# Tuning a helical minibinder against RimM

RimM is a bacterial ribosome maturation factor that helps assemble the small ribosomal subunit. The site in question combines strands, loops and a helix, with aromatic side chains lying among acidic ones.

Target sequence, possibly a single domain: MADRAKYPLGFVQKSRGLKGELLISLNSANIEFEKRIRTVWLGDDPGHLHPWNVESLRLQGSNAFLKLKDVNSREEADYLKGVTVFVSVADIVDDTPIRFIGYTVYTESENRYIGEITDIDLNEVQQRLIVKTEHAEIIIPFVDEFIKHIDDNKKQVLVNLIDGLET

Starting 73-residue binder: SEEEAIEEALRRLRGFLEHLRGYPPDQAEKLIRLVRKAYNSNLADLPPELRERYAEIGEEEFERAMEEARRRQ

Computed backbone of the complex, before any changes:
């Protein structure tokens, strides 16, 4: 169950060539995989993803070239334009805060549920947690001022929200 | 286990097809056909009896989703 977390790698920008290859616009140029990617998940969000078999995936700067086993023509590839491509968090090199995708977020002071971490901004200057709440998406800097406790057993993060962040 | 993995894939298929109700019907039909290929490809490593069982279950899901998309036109 812990290994069900998915990271939004990027989105399908357009088809490439005539044989079904996809040009992916990457969310971050700093992603590194531990091994060859055999499966990706396509959909709009982690709750509505379907797995697809990967023939090849090659990262190049801010782009990736993705060939799926079952997408074999430009027409088929064009149907996927705009769809988000997710990879398993387990396939990503583990020295980043990406492992917190899928963790639930609570306030430290009130133990109040805030939402779920769905993405990490891997900005070189300041990494940030992207948290989907019931009604909105909020951004919490990954620094000690805001991040008070991380419980890997419960997959929970306790945060201290300063006045103004909740608005 | 293999059965746990394919049950998860089926759950994800159902969720994805449900989400397609928000798409324009023409686009939903095209995506249903494409995801059908992907789902059946995901069954390839199963023992034959499980592969046939889950292929049949999947076809019921695809027929239902296609009918819903066509009704919305």
């Amino acid at each position: 169950m812990a290994d069900r977390a998915k990271y939004p790698l990027g989105f399908v920008q357009k088809s490439r060539g005539l044989k079904g290859e996809l040009l992916i616009s990457l969310n971050s140029a700093n992603i590194e995989f531990e091994k060859r990617i055999r499966t990706v998940w396509l959909g709009d969000d982690p709750g509505h993803l379907h797995p697809w078999n990967v023939e090849s995936l090659r990262l190049q700067g801010s782009n990736a070239f993705l060939k799926l086993k079952d997408v074999n023509s430009r027409e088929e590839a064009d149907y996927l334009k705009g769809v988000t491509v997710f990879v398993s968090v387990a396939d990503i090199v583990d020295d980043t805060p990406i492992r917190f995708i899928g963790y639930t977020v609570y306030t430290e002071s009130e133990n109040r549920y805030i939402g779920e971490i769905t993405d990490i901004d891997l900005n070189e200057v300041q990494q940030r947690l992207i948290v989907k709440t019931e009604h909105a998406e909020i951004i919490i800097p990954f620094v000690d001022e805001f991040i008070k406790h991380i419980d890997d057993n419960k997959k929970q993060v306790l945060v201290n929200l300063i006045d103004g962040l909740e608005t | 286990s293999e059965e746990e993995a394919i049950e998860e894939a089926l759950r994800r298929l159902r969720g994805f097809l449900e989400h397609l109700r928000g798409y324009p019907p023409d686009q939903a039909e095209k995506l249903i056909r494409l995801v059908r290929k992907a789902y059946n490809s995901n069954l390839a490593d199963l023992p034959p009896e499980l592969r046939e069982r889950y292929a049949e279950i999947g076809e019921e899901e695809f027929e239902r989703a296609m009918e819903e998309a066509r009704r919305r036109q």

All structures and binding effects here are computed, with a model scoring each interface, and none is measured. Each candidate is built from and compared with the reference, meaning the best design so far. Mutated residues are always the binder's, and the partners they touch are the target's.

## Helix 2 and the edges of the site

The first candidate is L13A/K30M, where Leu13 rests on the target's His50 and Lys30 on its Tyr79. Predicted binding is weaker. Met30 still meets Tyr79, but Ala13 hardly reaches His50, so lost packing is a plausible cause.

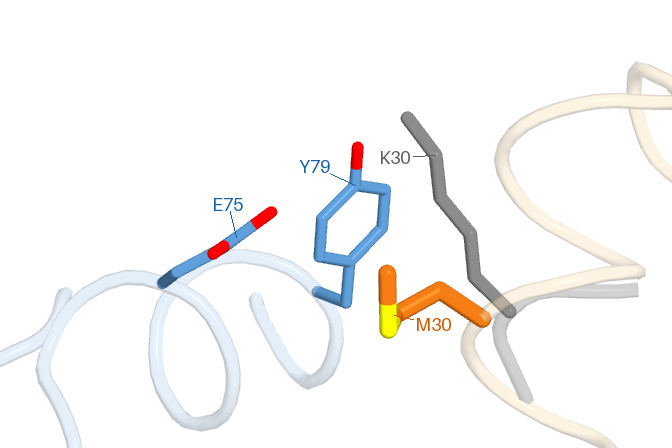
K30M beside target Glu75 and Tyr79, with the old side chain gray, the new one orange and target residues blue. Here and below, any dashes link polar atoms that lie close in one sampled model; only those that persist from model to model count as bonds in the text.

L31H/S41P changes a leucine lying against Tyr79 and a serine that hydrogen-bonds to Asn53 and Asp70. The pair is expected to reduce affinity sharply, and no reliable pose emerges. Proline may distort helix 2, and histidine may be too polar for the leucine's place.

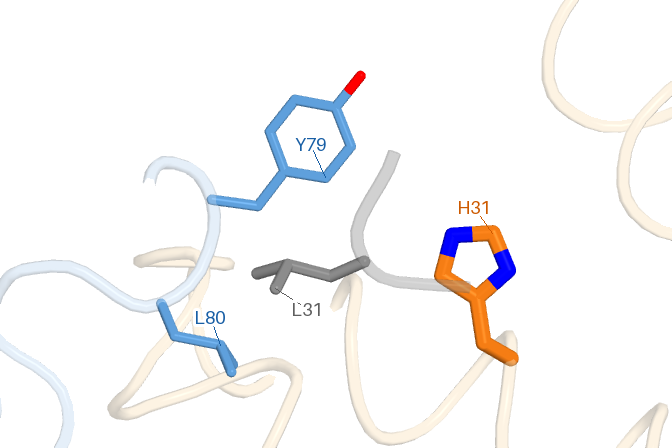
L31H overlaid on the reference pose, near target Tyr79 and Leu80.

In G15N/Q27F, the original residues only graze His48 and Tyr79, respectively. The modelled interaction gets weaker. Both replacements stay marginal, while the binder's Leu31 loses Tyr79 and its Val35 loses Trp52, which suggests poorer seating of helix 2.

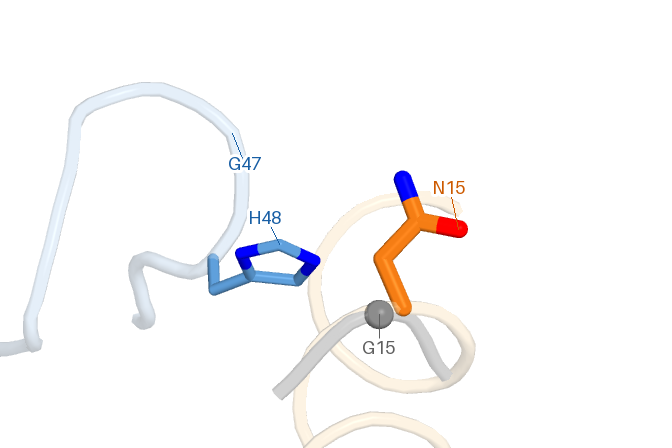
G15N next to target Gly47 and His48.

Next is E8N/H19N/L34K. Glu8 has no steady partner, His19 touches Asp44 and His48, and Leu34 nestles among Trp52, Val71, Glu76, Tyr79 and Leu80. Predicted binding is far weaker, with no dependable pose. Burying a charge in that largely nonpolar pocket is a likely contributor.

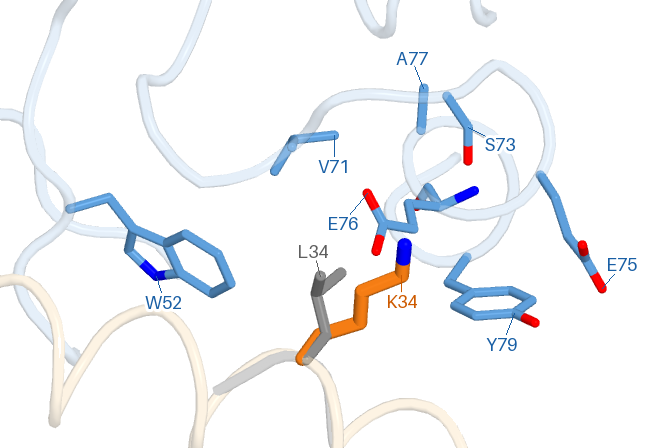
L34K overlaid on the reference pose, among target Trp52, Val71, Glu76 and Tyr79.

F16L/L34Q/K37D alters the same leucine, along with Phe16, which lies on His50, and Lys37, which bonds to the Asp70 backbone and forms a salt bridge with Glu76. The candidate is far inferior by the score and cannot be placed confidently. Aspartate probably repels those two acids, while glutamine would make the pocket contact polar.

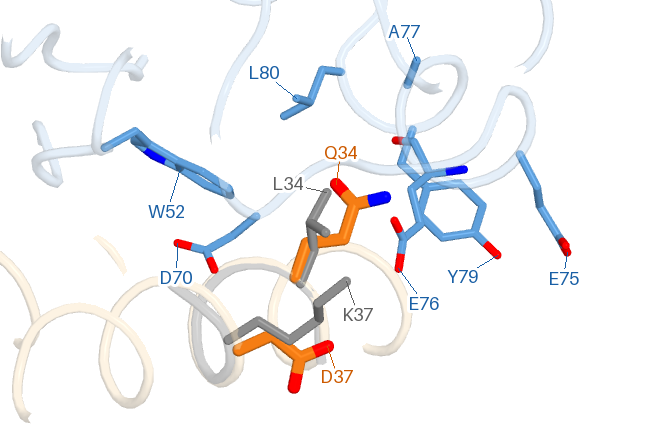
L34Q/K37D overlaid on the reference pose, near target Trp52, Asp70 and Glu76.

## Helix 1 and the Asp44 loop

R12G/H19E replaces Arg12, which sits close to the target's Lys6, and His19, which hydrogen-bonds to Asp44. This is predicted to strengthen binding greatly, and it becomes the reference. Gly12 skims His48, Leu49 and His50, while Glu19 bonds to the Asp44 backbone despite their matching charges. The binder's Ala9 now reaches Pro51, and its Phe16 reaches Leu42. Shedding arginine's bulk and repulsion may let helix 1 settle closer, though neither mutation is tested alone.

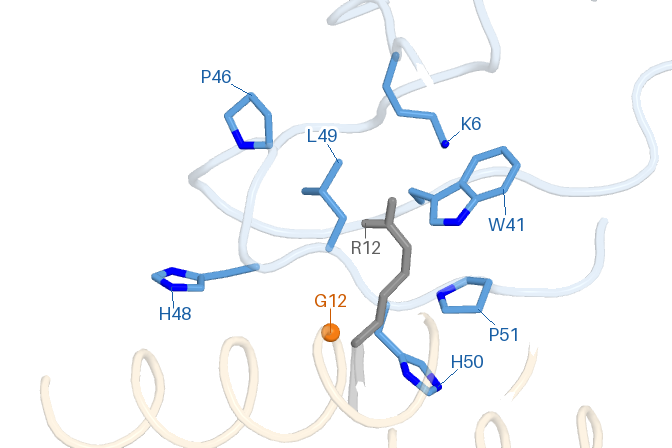
R12G with target Lys6, His48, Leu49 and His50.

F16Y/L34M/Y39F involves Phe16 on Leu42, Leu34 in the Trp52 pocket and Tyr39 on His50. The modelled interaction gets much weaker. The pose shifts, Tyr16 bonds to Asp45, and the binder's Glu19 loses its bond to the Asp44 backbone. The added hydroxyl may draw helix 1 into a poorer position.

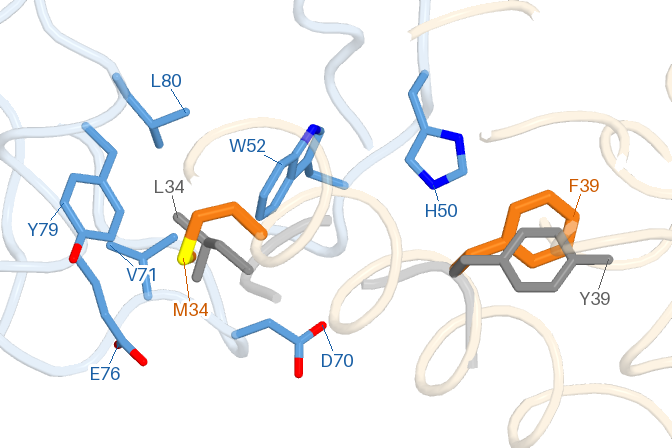
L34M/Y39F against target His50, Trp52, Glu76 and Tyr79.

## The aromatic patch around His50 and Trp52

A9V/K30M/V35L changes Ala9 on Pro51, Val35 on His50 and Trp52, and Lys30, which touches Tyr79 and pairs with Glu75. The trio is expected to enhance affinity and is carried forward into the reference. Val9 covers both His50 and Pro51, Met30 and Leu35 keep their aromatic partners, and the binder's Glu19, Tyr23 and Gln27 gain hydrogen bonds. Slightly larger nonpolar groups at 9 and 35 probably fill space better. K30M also appeared in an inferior candidate, so its own contribution is unclear.

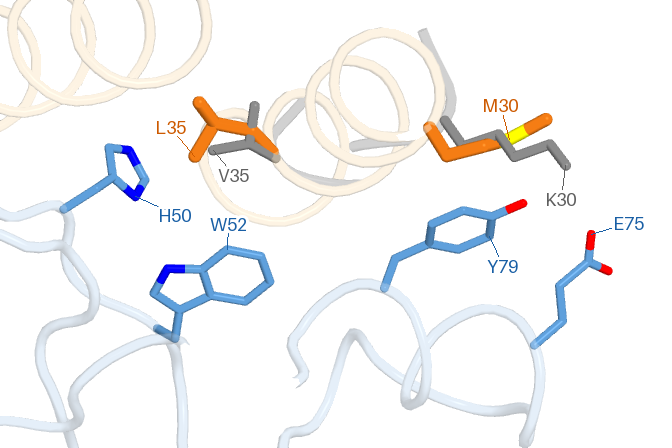
V35L/K30M with target His50, Trp52, Glu75 and Tyr79.

G12F/Y39M acts on either side of His50, which Gly12 brushes and Tyr39 presses against. Predicted binding is far weaker, and the pose is uncertain. A phenyl ring may not fit where helix 1 passes the target so closely.

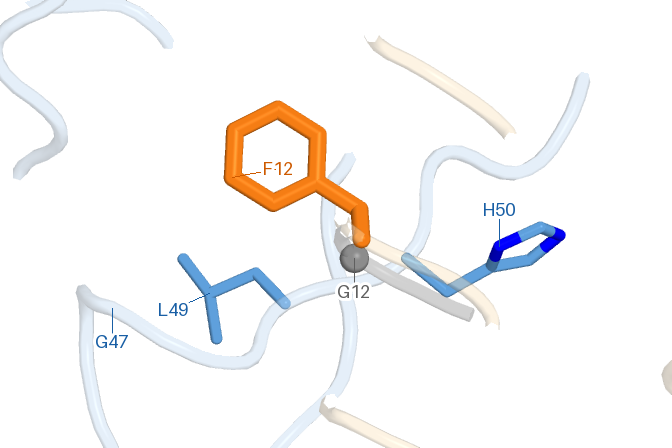
G12F near target Gly47, Leu49 and His50.

L34V/L35I swaps two leucines on Trp52, the first also touching Glu76 and the second His50. The result is inferior by the score. Both replacements keep those partners, yet the binder's Val9 and Leu13 lose His50. Branching next to the backbone may change how the helices sit.

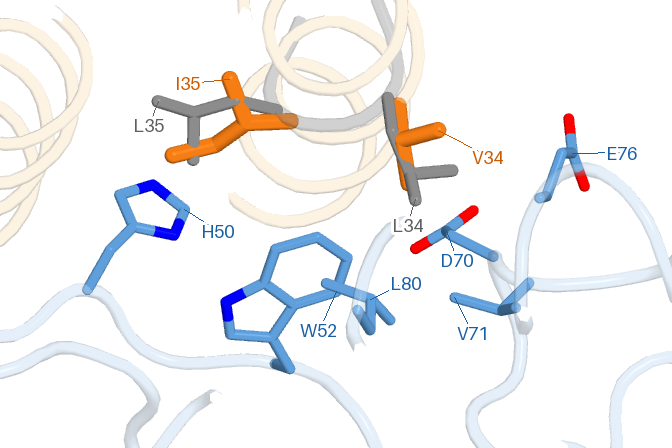
L34V/L35I against target His50, Trp52 and Glu76.

## The Arg4 contact and the middle of helix 2

In E8Q/L34V/A38K, Glu8 starts with a salt bridge to Arg4, while Leu34 and Ala38 lie on Trp52. These mutations are predicted to weaken binding severely, leaving no trustworthy pose. Lysine probably crowds the tryptophan, and glutamine cannot preserve the charge pair.

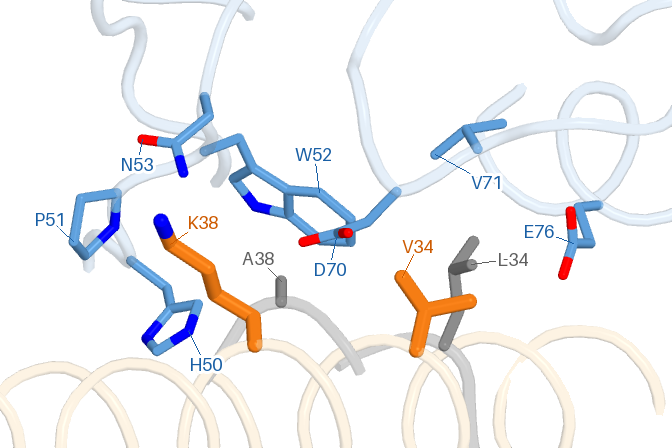
L34V/A38K near target Trp52, Asn53, Asp70 and Glu76.

E8F/Y39I replaces that same glutamate and the tyrosine on His50. The modelled interaction gets much weaker. Phe8 still touches Arg4 and Ile39 still touches His50, but the salt bridge is gone, as are Val9's packing and Asn42's hydrogen bond with the target's Pro51. Nonpolar contact alone seems a poor substitute.

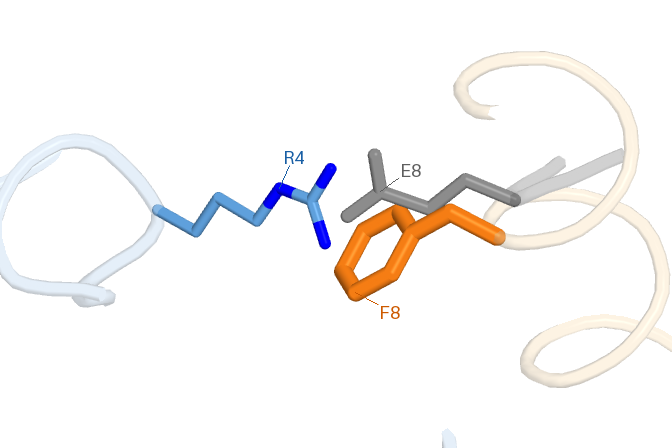
E8F beside target Arg4.

E8Q/L34Y/K37N changes the pocket leucine and the residues that pair with Arg4 and Glu76. The combination is expected to reduce affinity greatly, and no convincing complex forms. Both salt bridges would be lost, and tyrosine may overfill the pocket.

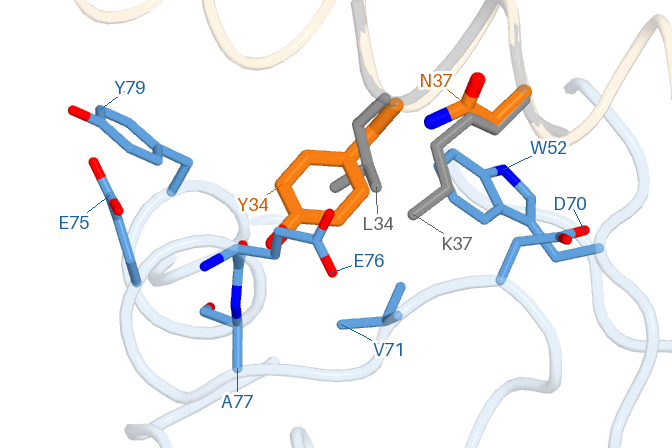
L34Y/K37N overlaid on the reference pose, near target Trp52, Asp70 and Glu76.

E8W/A38H puts rings in place of Glu8, the partner of Arg4, and Ala38, which faces Trp52. Predicted binding is much weaker, without a settled pose. Position 38 may have room for little beyond a methyl group, although the missing charge could matter too.

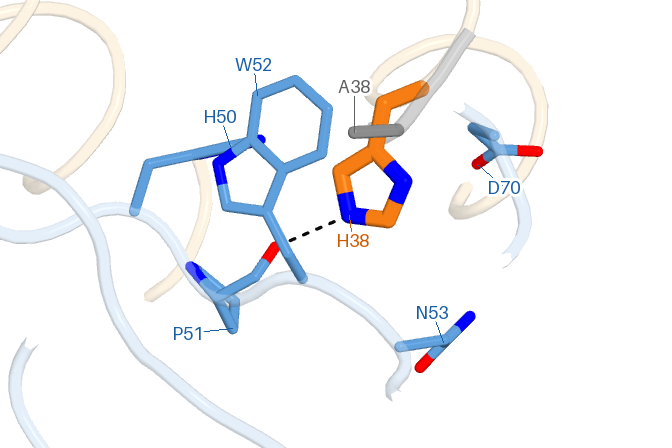
A38H among target His50, Pro51, Trp52, Asn53 and Asp70.

## The flanks at Leu42 and Tyr79

V9F/G12A/F16E runs along helix 1, where Val9 contacts His50 and Pro51, Gly12 skirts Leu49, and Phe16 covers Leu42 and Gly43. It is far inferior by the score and yields no reliable placement. Glutamate probably suits a nonpolar patch beside an acidic loop badly, and the other two mutations add bulk.

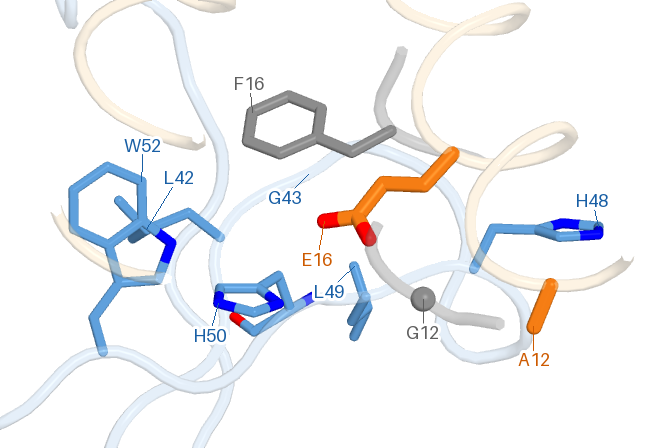
F16E/G12A with target Leu42, Gly43, Leu49 and His50.

G12E/Y23N/A38K alters the glycine near His50, the loop tyrosine bonded to Asp44 and the alanine on Trp52. The set is predicted to weaken binding greatly, and the pose is unresolved. Long, charged side chains at 12 and 38 plausibly obstruct a close approach.

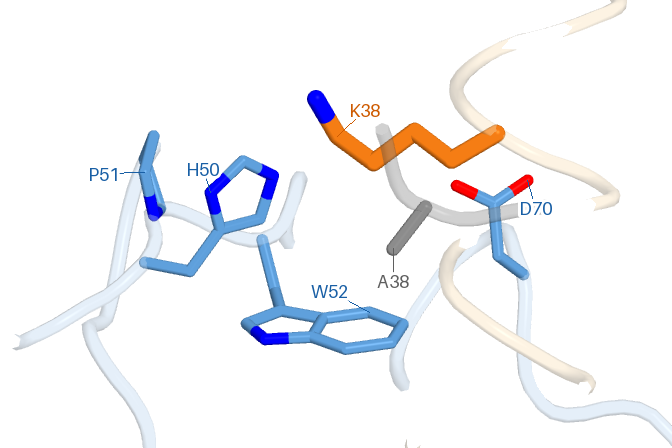
A38K beside target His50, Pro51, Trp52 and Asp70.

In Q27M/M30F/Y39H, Gln27 and Met30 both lie on Tyr79, with Gln27 also bonding to its backbone, and Tyr39 lies on His50. The modelled interaction gets far weaker. Phe30 spreads over Glu75, Glu76 and Tyr79, Met27 keeps the packing without the bond, and His39 stays on His50. The missing bond and thinner contacts from the binder's Val9 and Glu19 may outweigh the added surface.

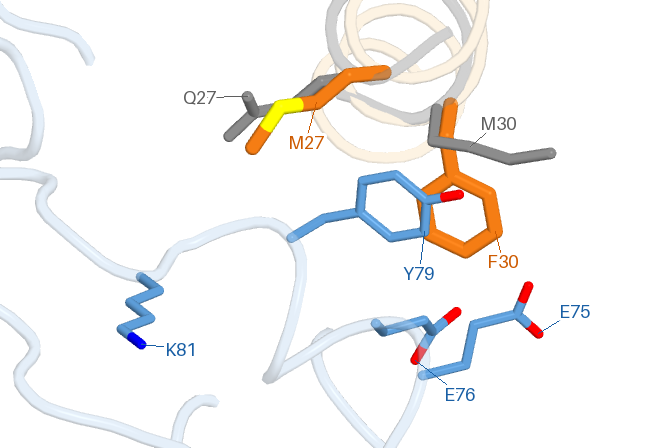
M30F/Q27M near target Glu75, Glu76, Tyr79 and Lys81.

F16H/L34F/N42M changes Phe16 on Leu42, Leu34 on Trp52 and Asn42, which bonds to the Pro51 backbone. Predicted binding is much weaker, with no credible pose. Methionine's side chain cannot make that bond, and polarity at 16 or bulk at 34 may add to the cost.

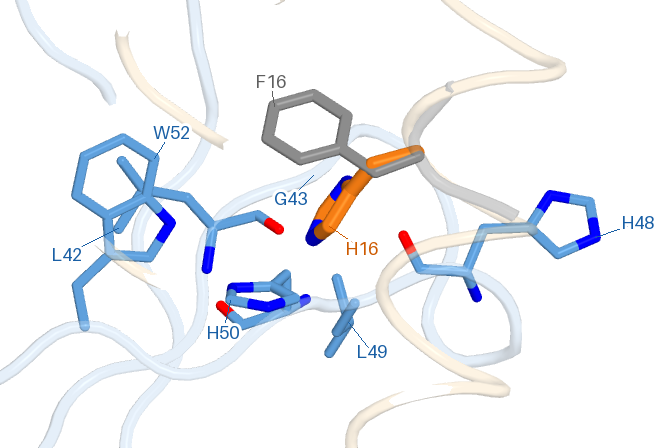
F16H overlaid on the reference pose, near target Leu42, Gly43 and His50.

## The interface as a whole

The best design carries A9V/R12G/H19E/K30M/V35L. Its predicted binding is far stronger than that of the start, and its interface is modelled with confidence.

Final sequence: SEEEAIEEVLRGLRGFLEELRGYPPDQAEMLIRLLRKAYNSNLADLPPELRERYAEIGEEEFERAMEEARRRQ

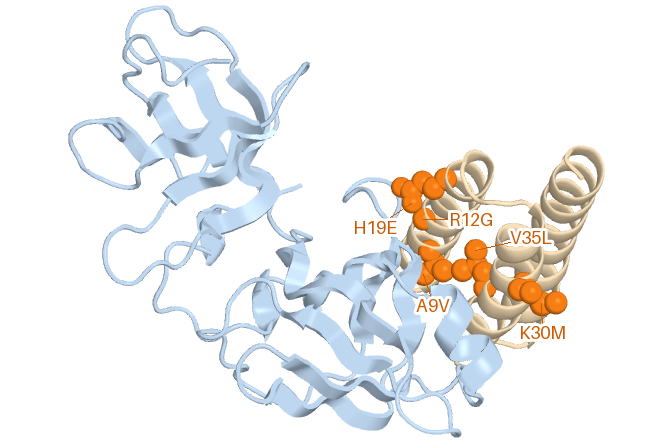
The final complex, with the target pale blue, the binder pale orange and side chains that differ from the start as orange spheres.

The predictions favor a snug nonpolar face over the target's His50, Trp52 and Tyr79. On the binder, that means valine at 9, leucines at 13, 31, 34 and 35, and tyrosine at 39, with Phe16 reaching across to the target's Leu42. Small residues, Gly12 and Ala38, appear to let both helices come close.

Around that core, the favored design pairs its Glu8 with the target's Arg4 and its Lys37 with Glu76. The binder's Glu19, Tyr23, Gln27, Ser41 and Asn42 supply hydrogen bonds.

Because every candidate combines mutations, preferences at single positions remain inferences. Still, the predictions argue against bulk at 12 or 38, polar groups at 16, replacing Leu34, proline within helix 2, and giving up the salt bridges made by positions 8 and 37.